The target is a long-chain acyl-CoA synthetase from Eumetazoa, possibly a single domain of it: MVHQVYVHGDSKKSCLIAVVVPELHPVEQWADKNGVQGDMESFCTNEKVKKTILDQMIAEGKKEQLKSFEQVKAITLIPEIFTVENGLLTPTLKFKRPALKIRFKQTFEDLYSTVPE

The starting antibody Fv, numbered sequentially along each chain, is: VH: EVQLQESGPSLVKPSQTLSLTCSVTGDSVTSGYWSWIRKFPGNKLEYMGYISKKGKTYYHPSLKSRISITRDTSKNQYYLQLNSVTTEDTATYYCASRNLRVWGAGTTVTVSS VL: DIVLTQSPATLSVTPGDSVSLSCRASQSLTIFLHWYQQKSHESPRLLIKYASVLESGIPSRFSGSGSGTDFTLSINSVETEDFGMYFCQQSYNNLLTFGGGTKLEIK

The two are predicted to dock like this:
Amino acid sequence: MVHQVYVHGDSKKSCLIAVVVPELHPVEQWADKNGVQGDMESFCTNEKVKKTILDQMIAEGKKEQLKSFEQVKAITLIPEIFTVENGLLTPTLKFKRPALKIRFKQTFEDLYSTVPE
Amino acid sequence: EVQLQESGPSLVKPSQTLSLTCSVTGDSVTSGYWSWIRKFPGNKLEYMGYISKKGKTYYHPSLKSRISITRDTSKNQYYLQLNSVTTEDTATYYCASRNLRVWGAGTTVTVSS
Amino acid sequence: DIVLTQSPATLSVTPGDSVSLSCRASQSLTIFLHWYQQKSHESPRLLIKYASVLESGIPSRFSGSGSGTDFTLSINSVETEDFGMYFCQQSYNNLLTFGGGTKLEIK
């Protein structure tokens, strides 16, 4: 259900957080089975979609035997992909971390406020 | 390229039903979410509601008793009906994609005797 | 309803001035706040999406900032074509709402 993910960490925090771009078709299939109506925009603000994606990410992390401080504990969903054109990827399709930190600064602060220390 | 065009009467009498058509080109009316928005004199914008890919509707709570949004897949059009209009319904009406990235040109409707 | 409060209601400026327009939300939107321009006799035009992302084809003198409840649209060196109405719009829930608008006019 995930198309792109940017994982963010703060050396002063005990966990990771992420900005996630969902993959439309898997989310639509899940939404149909679960009676959720929407488009990508509304899916990104739907708490059931967010919980489902986060639970899948946590389960995958446990499958890989990640420690608690290596696990993603909170996410936000965004409907727009990261690209070279929007300044979030380099021409070699790598994350521009400084640009992402600026773009999502408040989002990261908000996400960490929802996670127990 | 998706294009939207409103059509319908420019004058409606109080207590009548306002009926508008949006013609969709460049996409199927069943492939997207389609909405109606209106702009009152004085530049206040109001989101009226949408029709989903599957034909389900969502309406502004204040309009729920009077509004209907429908579609005709064979004509690739969707429609606004607003019942029991008053002079307070005088506005410019726009069709738009639900994410408001694509807008029609707008049509001004005056409700007057 | 999520209420969006725009200020000021009117800005009178000379071309070349830089301006900032404010939008305040009645609850956190996270980043789900967008900015539109509407000139006379035109439909609204998207400028900024998701608080800070410049829409393709929009001049770089436009920028957006903020998240949560406080958002700002900035225009660096206003041009004559920029005069008109500016609206913020939230997409945090299904009932999309708009701010009351800021009119940018020539001094």

All structures and binding outcomes here are computed predictions, not measurements.

## Light-chain F32H

The light-chain F32H candidate is predicted to bind less tightly than the reference, which for now is the starting design. In CDR-L1, F32 rests against the target's C44, T45 and P79. Histidine is smaller and more polar, so it probably suits this partly nonpolar patch less well. The candidate cannot be placed reliably, leaving its contacts unknown.

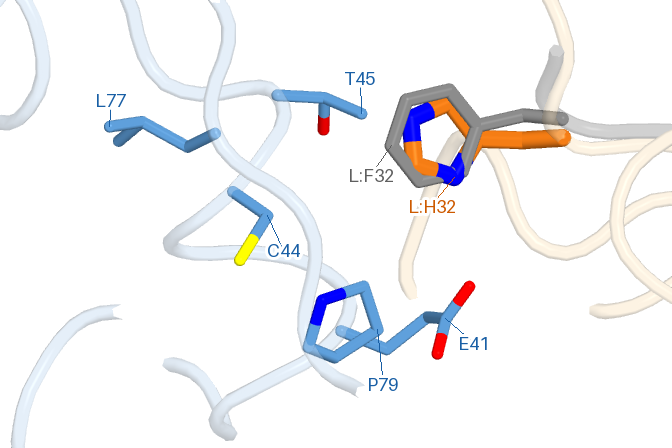
Light-chain F32H is shown with the old side chain in gray, the new one in orange, and target residues including C44, T45 and P79 in blue. Only one of the repeated predictions is pictured each time, with dashes for its possible hydrogen bonds; the text goes by what most predictions agree on, which may be fewer bonds.

## Light-chain K49H

Light-chain K49H, compared with the reference, produces looser predicted binding. The framework residue K49 lies against the target's E80 and forms a salt bridge with it. Histidine is shorter and mostly uncharged at neutral pH, so it likely cannot sustain that pairing, although no dependable pose is available to check.

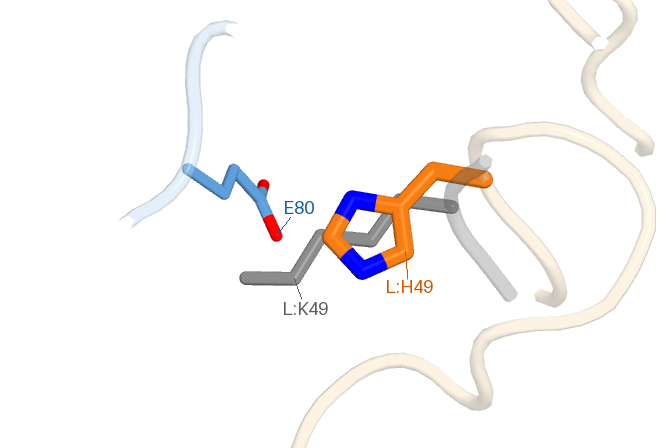
Light-chain K49H is shown beside the target's E80.

## Heavy-chain Y33S

With heavy-chain Y33S, the binder's modelled hold on the target loosens. The Y33 ring in CDR-H1 leans on D39 in a target loop. The candidate's placement is uncertain, but serine presumably offers too little surface to replace the ring.

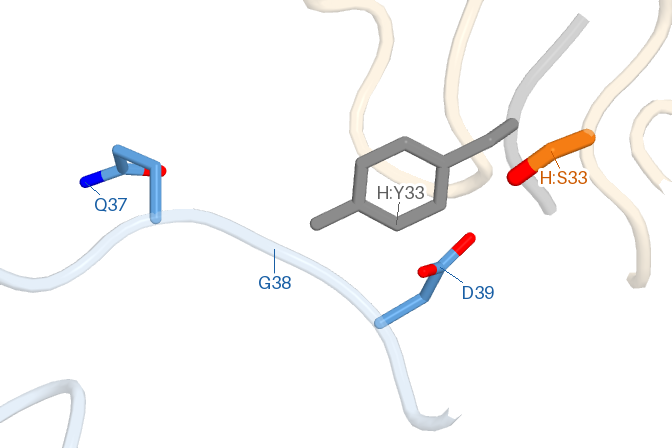
Heavy-chain Y33S is shown near the target's Q37, G38 and D39.

## Light-chain Y50S

The light-chain Y50S candidate's predicted engagement with the target likely fades. In CDR-L2, Y50 hydrogen-bonds to the target's E41 and fits against E41, P79 and E80. Serine keeps a hydroxyl but probably lacks the reach and bulk for either job. No reliable pose emerges.

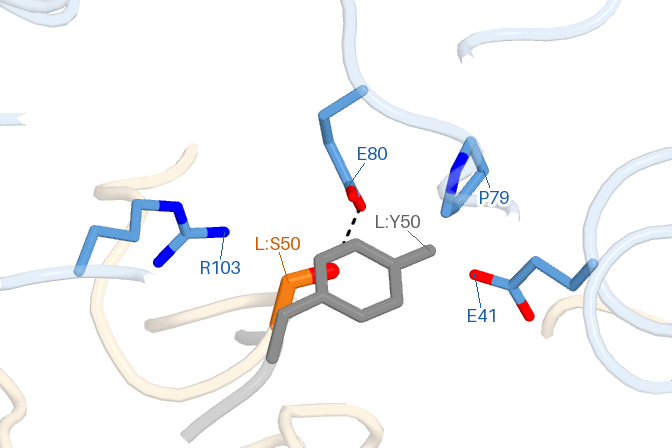
Light-chain Y50S is shown with the target's E41, P79, E80 and R103.

## Heavy-chain S52N

Heavy-chain S52N probably leaves the binder's predicted affinity about where it was. Neither serine nor asparagine makes a lasting target contact from this CDR-H2 position, which may explain the indifference. The reference keeps serine.

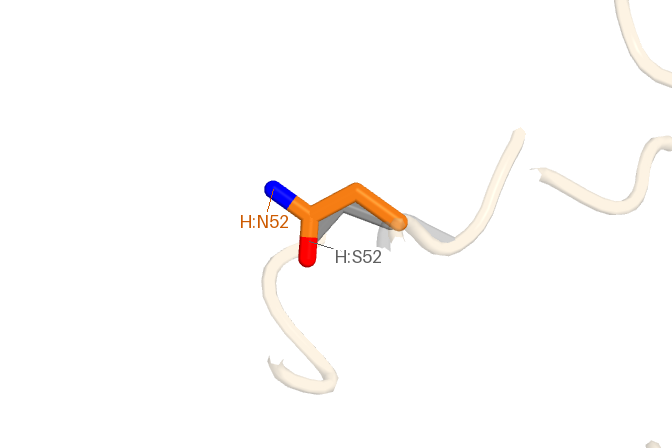
Heavy-chain S52N is shown with the old binder laid onto the new pose and no target residue close enough to draw.

## Light-chain F32D

The light-chain F32D candidate is expected to bind less tightly than the reference. Aspartate removes the ring that meets the target's C44, T45 and P79, and brings a negative charge near the target's E41. Either could hurt, and the pose is too uncertain to separate them.

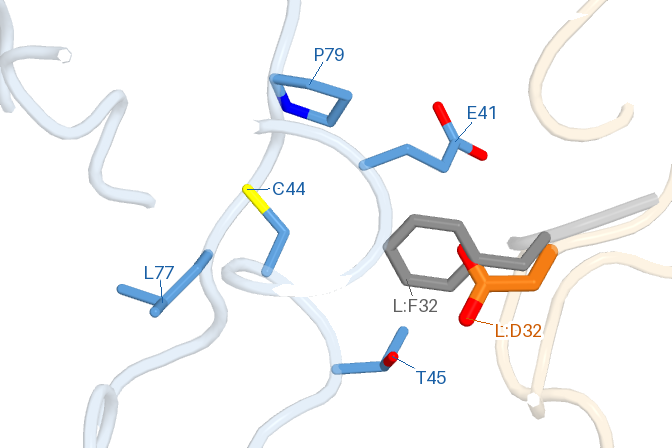
Light-chain F32D is laid onto the earlier design's pose, near the target's E41, C44, T45 and P79.

## Light-chain N94Q

Light-chain N94Q produces tighter computed binding than the reference. In CDR-L3, N94 only grazes the target's S42, whereas glutamine also brushes Q37 and G38. Its extra methylene may bring the amide within reach of that loop, though such faint contacts are a thin explanation. This candidate becomes the reference.

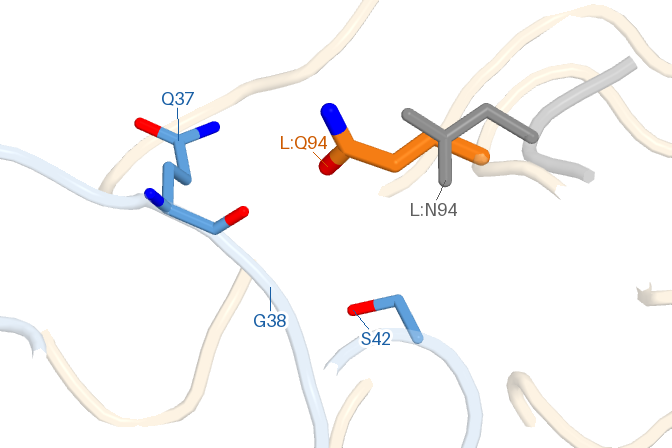
Light-chain N94Q is shown with the target's Q37, G38 and S42.

## Light-chain Y50K

With light-chain Y50K, the predicted hold on the target loosens sharply, and the substitution is dropped. Lysine might seem a natural partner for the target's E41 and E80, but the candidate finds no trustworthy pose. Taken with the serine result, this suggests that tyrosine's ring and precisely placed hydroxyl matter more here than complementary charge.

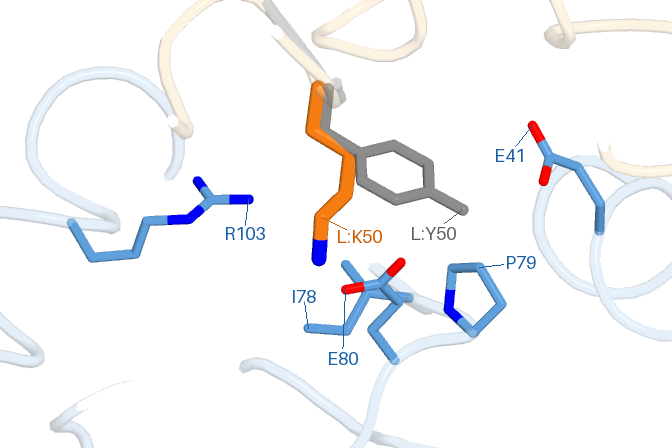
Light-chain Y50K is laid onto the earlier design's pose, near the target's E41, P79 and E80.

## Light-chain L96Y

The light-chain L96Y candidate's modelled engagement with the target likely intensifies. L96 in CDR-L3 has no persistent target contact, while tyrosine just reaches the target's E41. Light-chain F32 now also settles against E41, so the larger side chain may help by making the fit around that glutamate snugger. L96Y joins N94Q in the reference.

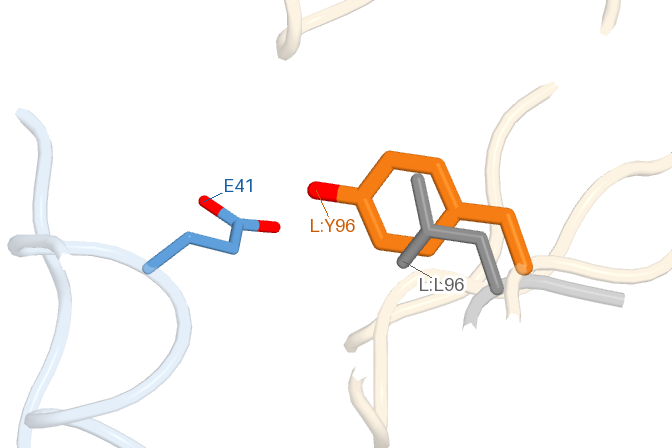
Light-chain L96Y is shown beside the target's E41.

## Light-chain I31F

Light-chain I31F probably leaves the binder attached more tightly, by prediction. I31 in CDR-L1 merely skims the target's I78, R103 and T107, but phenylalanine lies firmly against T76 and I78 on a target strand. The broad ring plausibly buries more nonpolar surface, outweighing a lost contact between light-chain S67 and the target's Q106. I31F is carried forward in the reference.

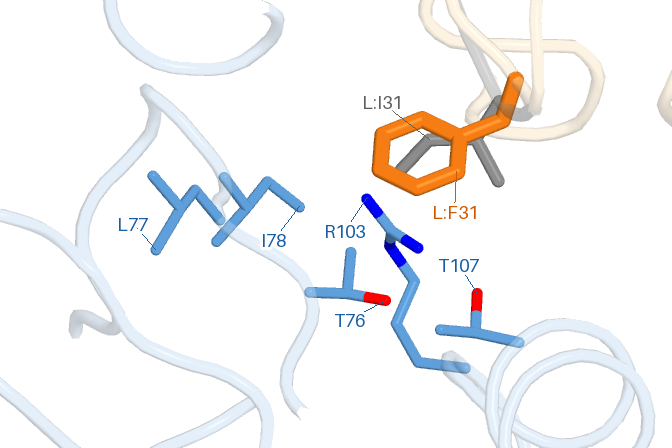
Light-chain I31F is shown with target residues including T76, I78, R103 and T107.

## Light-chain S91A

The light-chain S91A candidate is predicted to bind less tightly than the reference. In CDR-L3, S91 both touches the target's E41 and hydrogen-bonds to it. Alanine keeps the touch but loses the bond. Since the side chains differ only by a hydroxyl, that bond is the likely source of serine's advantage, and serine stays.

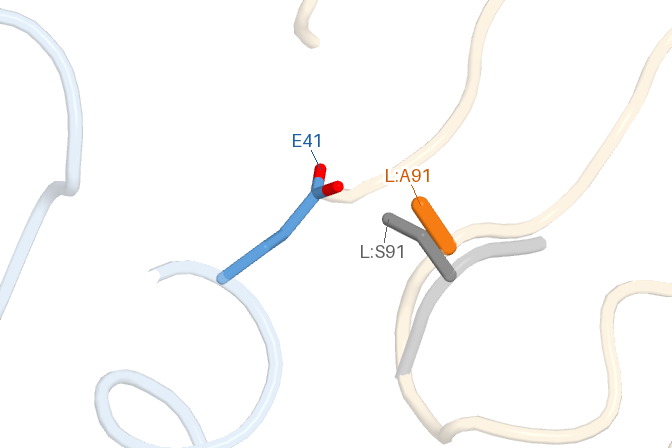
Light-chain S91A is shown beside the target's E41.

## Light-chain Y92K

Light-chain Y92K produces looser predicted binding than the reference. Like tyrosine, lysine at this CDR-L3 position sits against the target's T45 and hydrogen-bonds to it through the backbone. Elsewhere, heavy-chain Y33 gains contact with the target's G38, and heavy-chain Y50 gains a hydrogen bond to the target's Q37. These contacts do not explain the decline. Tyrosine is retained.

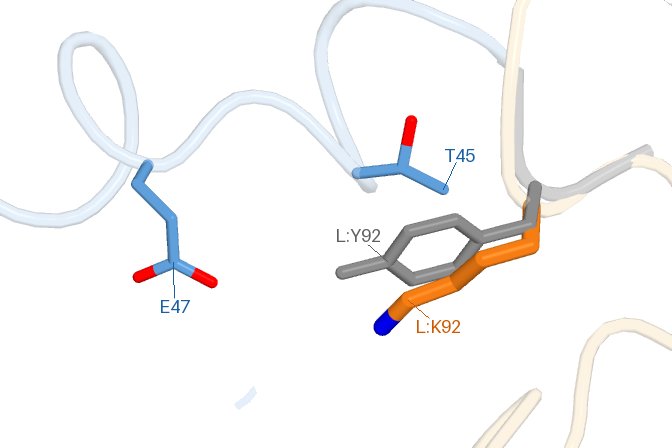
Light-chain Y92K is shown with the target's T45 and E47.

## Light-chain F32P

With light-chain F32P, the computed hold on the target loosens greatly. In the current reference, F32 spans the target's E41, C44, T45 and P79. Proline is nonpolar but too compact to cover the same area, and its constrained backbone may also distort CDR-L1. The candidate has no convincing placement and is set aside.

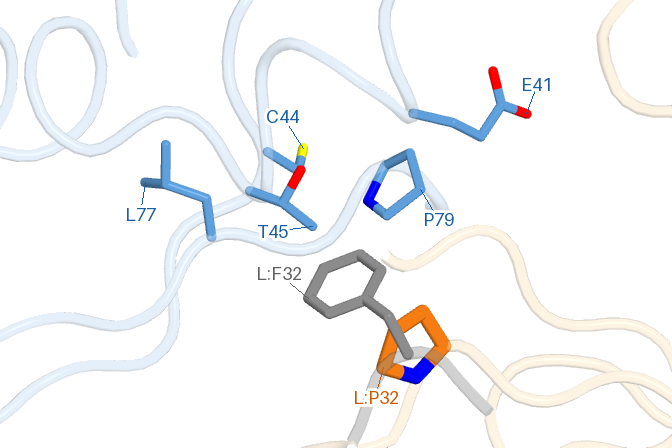
Light-chain F32P is shown with target residues including E41, C44, T45 and P79.

## Light-chain F32N

The light-chain F32N candidate's predicted engagement with the target likely fades a great deal, and its pose is unresolved. A small polar amide replaces the ring that covers the target's E41, C44, T45 and P79. Asparagine is neutral, so charge repulsion cannot account for every loss at this position. The common factor appears to be the missing large, hydrophobic ring, and F32 stays.

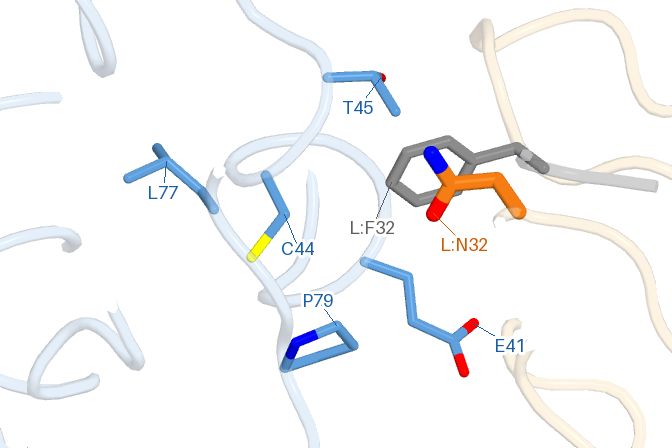
Light-chain F32N is shown with target residues including E41, C44, T45 and P79.

## Heavy-chain Y58L

Heavy-chain Y58L probably leaves the binder with a tighter predicted grip. Tyrosine and leucine at this CDR-H2 position both make only glancing contact with the target's Q37, and the changes appear nearby. Heavy-chain Y33 meets the target's G38, heavy-chain Y50 hydrogen-bonds to Q37, and light-chain Q94 hydrogen-bonds to the Q37 backbone.

The smaller leucine may let this target loop settle closer. However, the same heavy-chain gains accompany the decline with light-chain Y92K, so they do not guarantee improvement. This candidate becomes the reference.

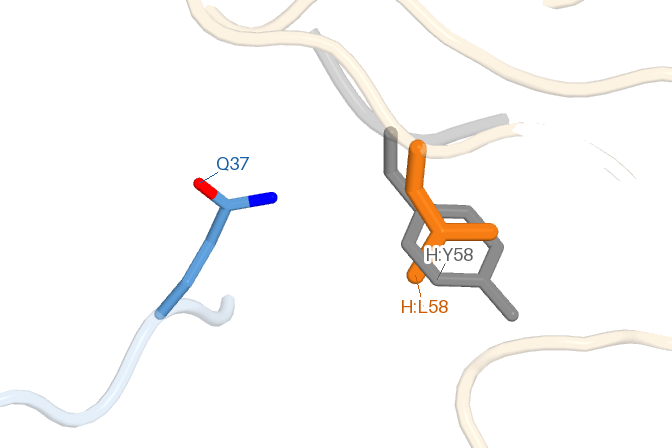
Heavy-chain Y58L is shown beside the target's Q37.

## What the predictions favor

The best design combines light-chain I31F+N94Q+L96Y with heavy-chain Y58L. It is predicted to bind far better than the starting design, with a confidently modelled interface.

Its sequence is: VH: EVQLQESGPSLVKPSQTLSLTCSVTGDSVTSGYWSWIRKFPGNKLEYMGYISKKGKTLYHPSLKSRISITRDTSKNQYYLQLNSVTTEDTATYYCASRNLRVWGAGTTVTVSS VL: DIVLTQSPATLSVTPGDSVSLSCRASQSLTFFLHWYQQKSHESPRLLIKYASVLESGIPSRFSGSGSGTDFTLSINSVETEDFGMYFCQQSYNQLYTFGGGTKLEIK

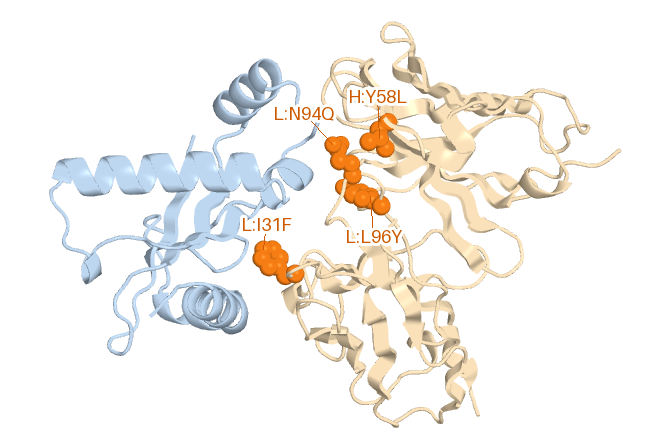
The final complex is shown with the target in pale blue, the binder in pale orange, and the side chains that differ from the start as orange spheres.

The predictions favor aromatic side chains at the heart of the light-chain interface: F31 against the target's T76 and I78, F32 across E41, C44, T45 and P79, and Y92 at T45. The target's E41 is best served by hydroxyls from light-chain Y50 and S91, with light-chain Y96 close by.

Other target carboxylates pair with positive side chains. E80 takes light-chain K49 and heavy-chain R101, while D39, E28 and D32 take heavy-chain R98, K53 and K54, respectively. Of these pairings, only the K49 one is probed by substitution.

The target's Q37–D39 loop favors a ring at heavy-chain 33 and hydrogen-bonding partners for Q37, supplied by light-chain Q94, heavy-chain Y50 and the backbone of heavy-chain T57. Beside them, leucine is preferred to tyrosine at heavy-chain 58.

The predictions argue against trading the rings at light-chain 32, 50 and 92 or heavy-chain 33 for smaller or charged side chains, even where an acidic neighbor makes lysine look attractive. They also disfavor removing the light-chain S91 hydroxyl or the K49 charge. The modelled gains come from keeping those anchors and refitting positions that previously made little or no contact with the target.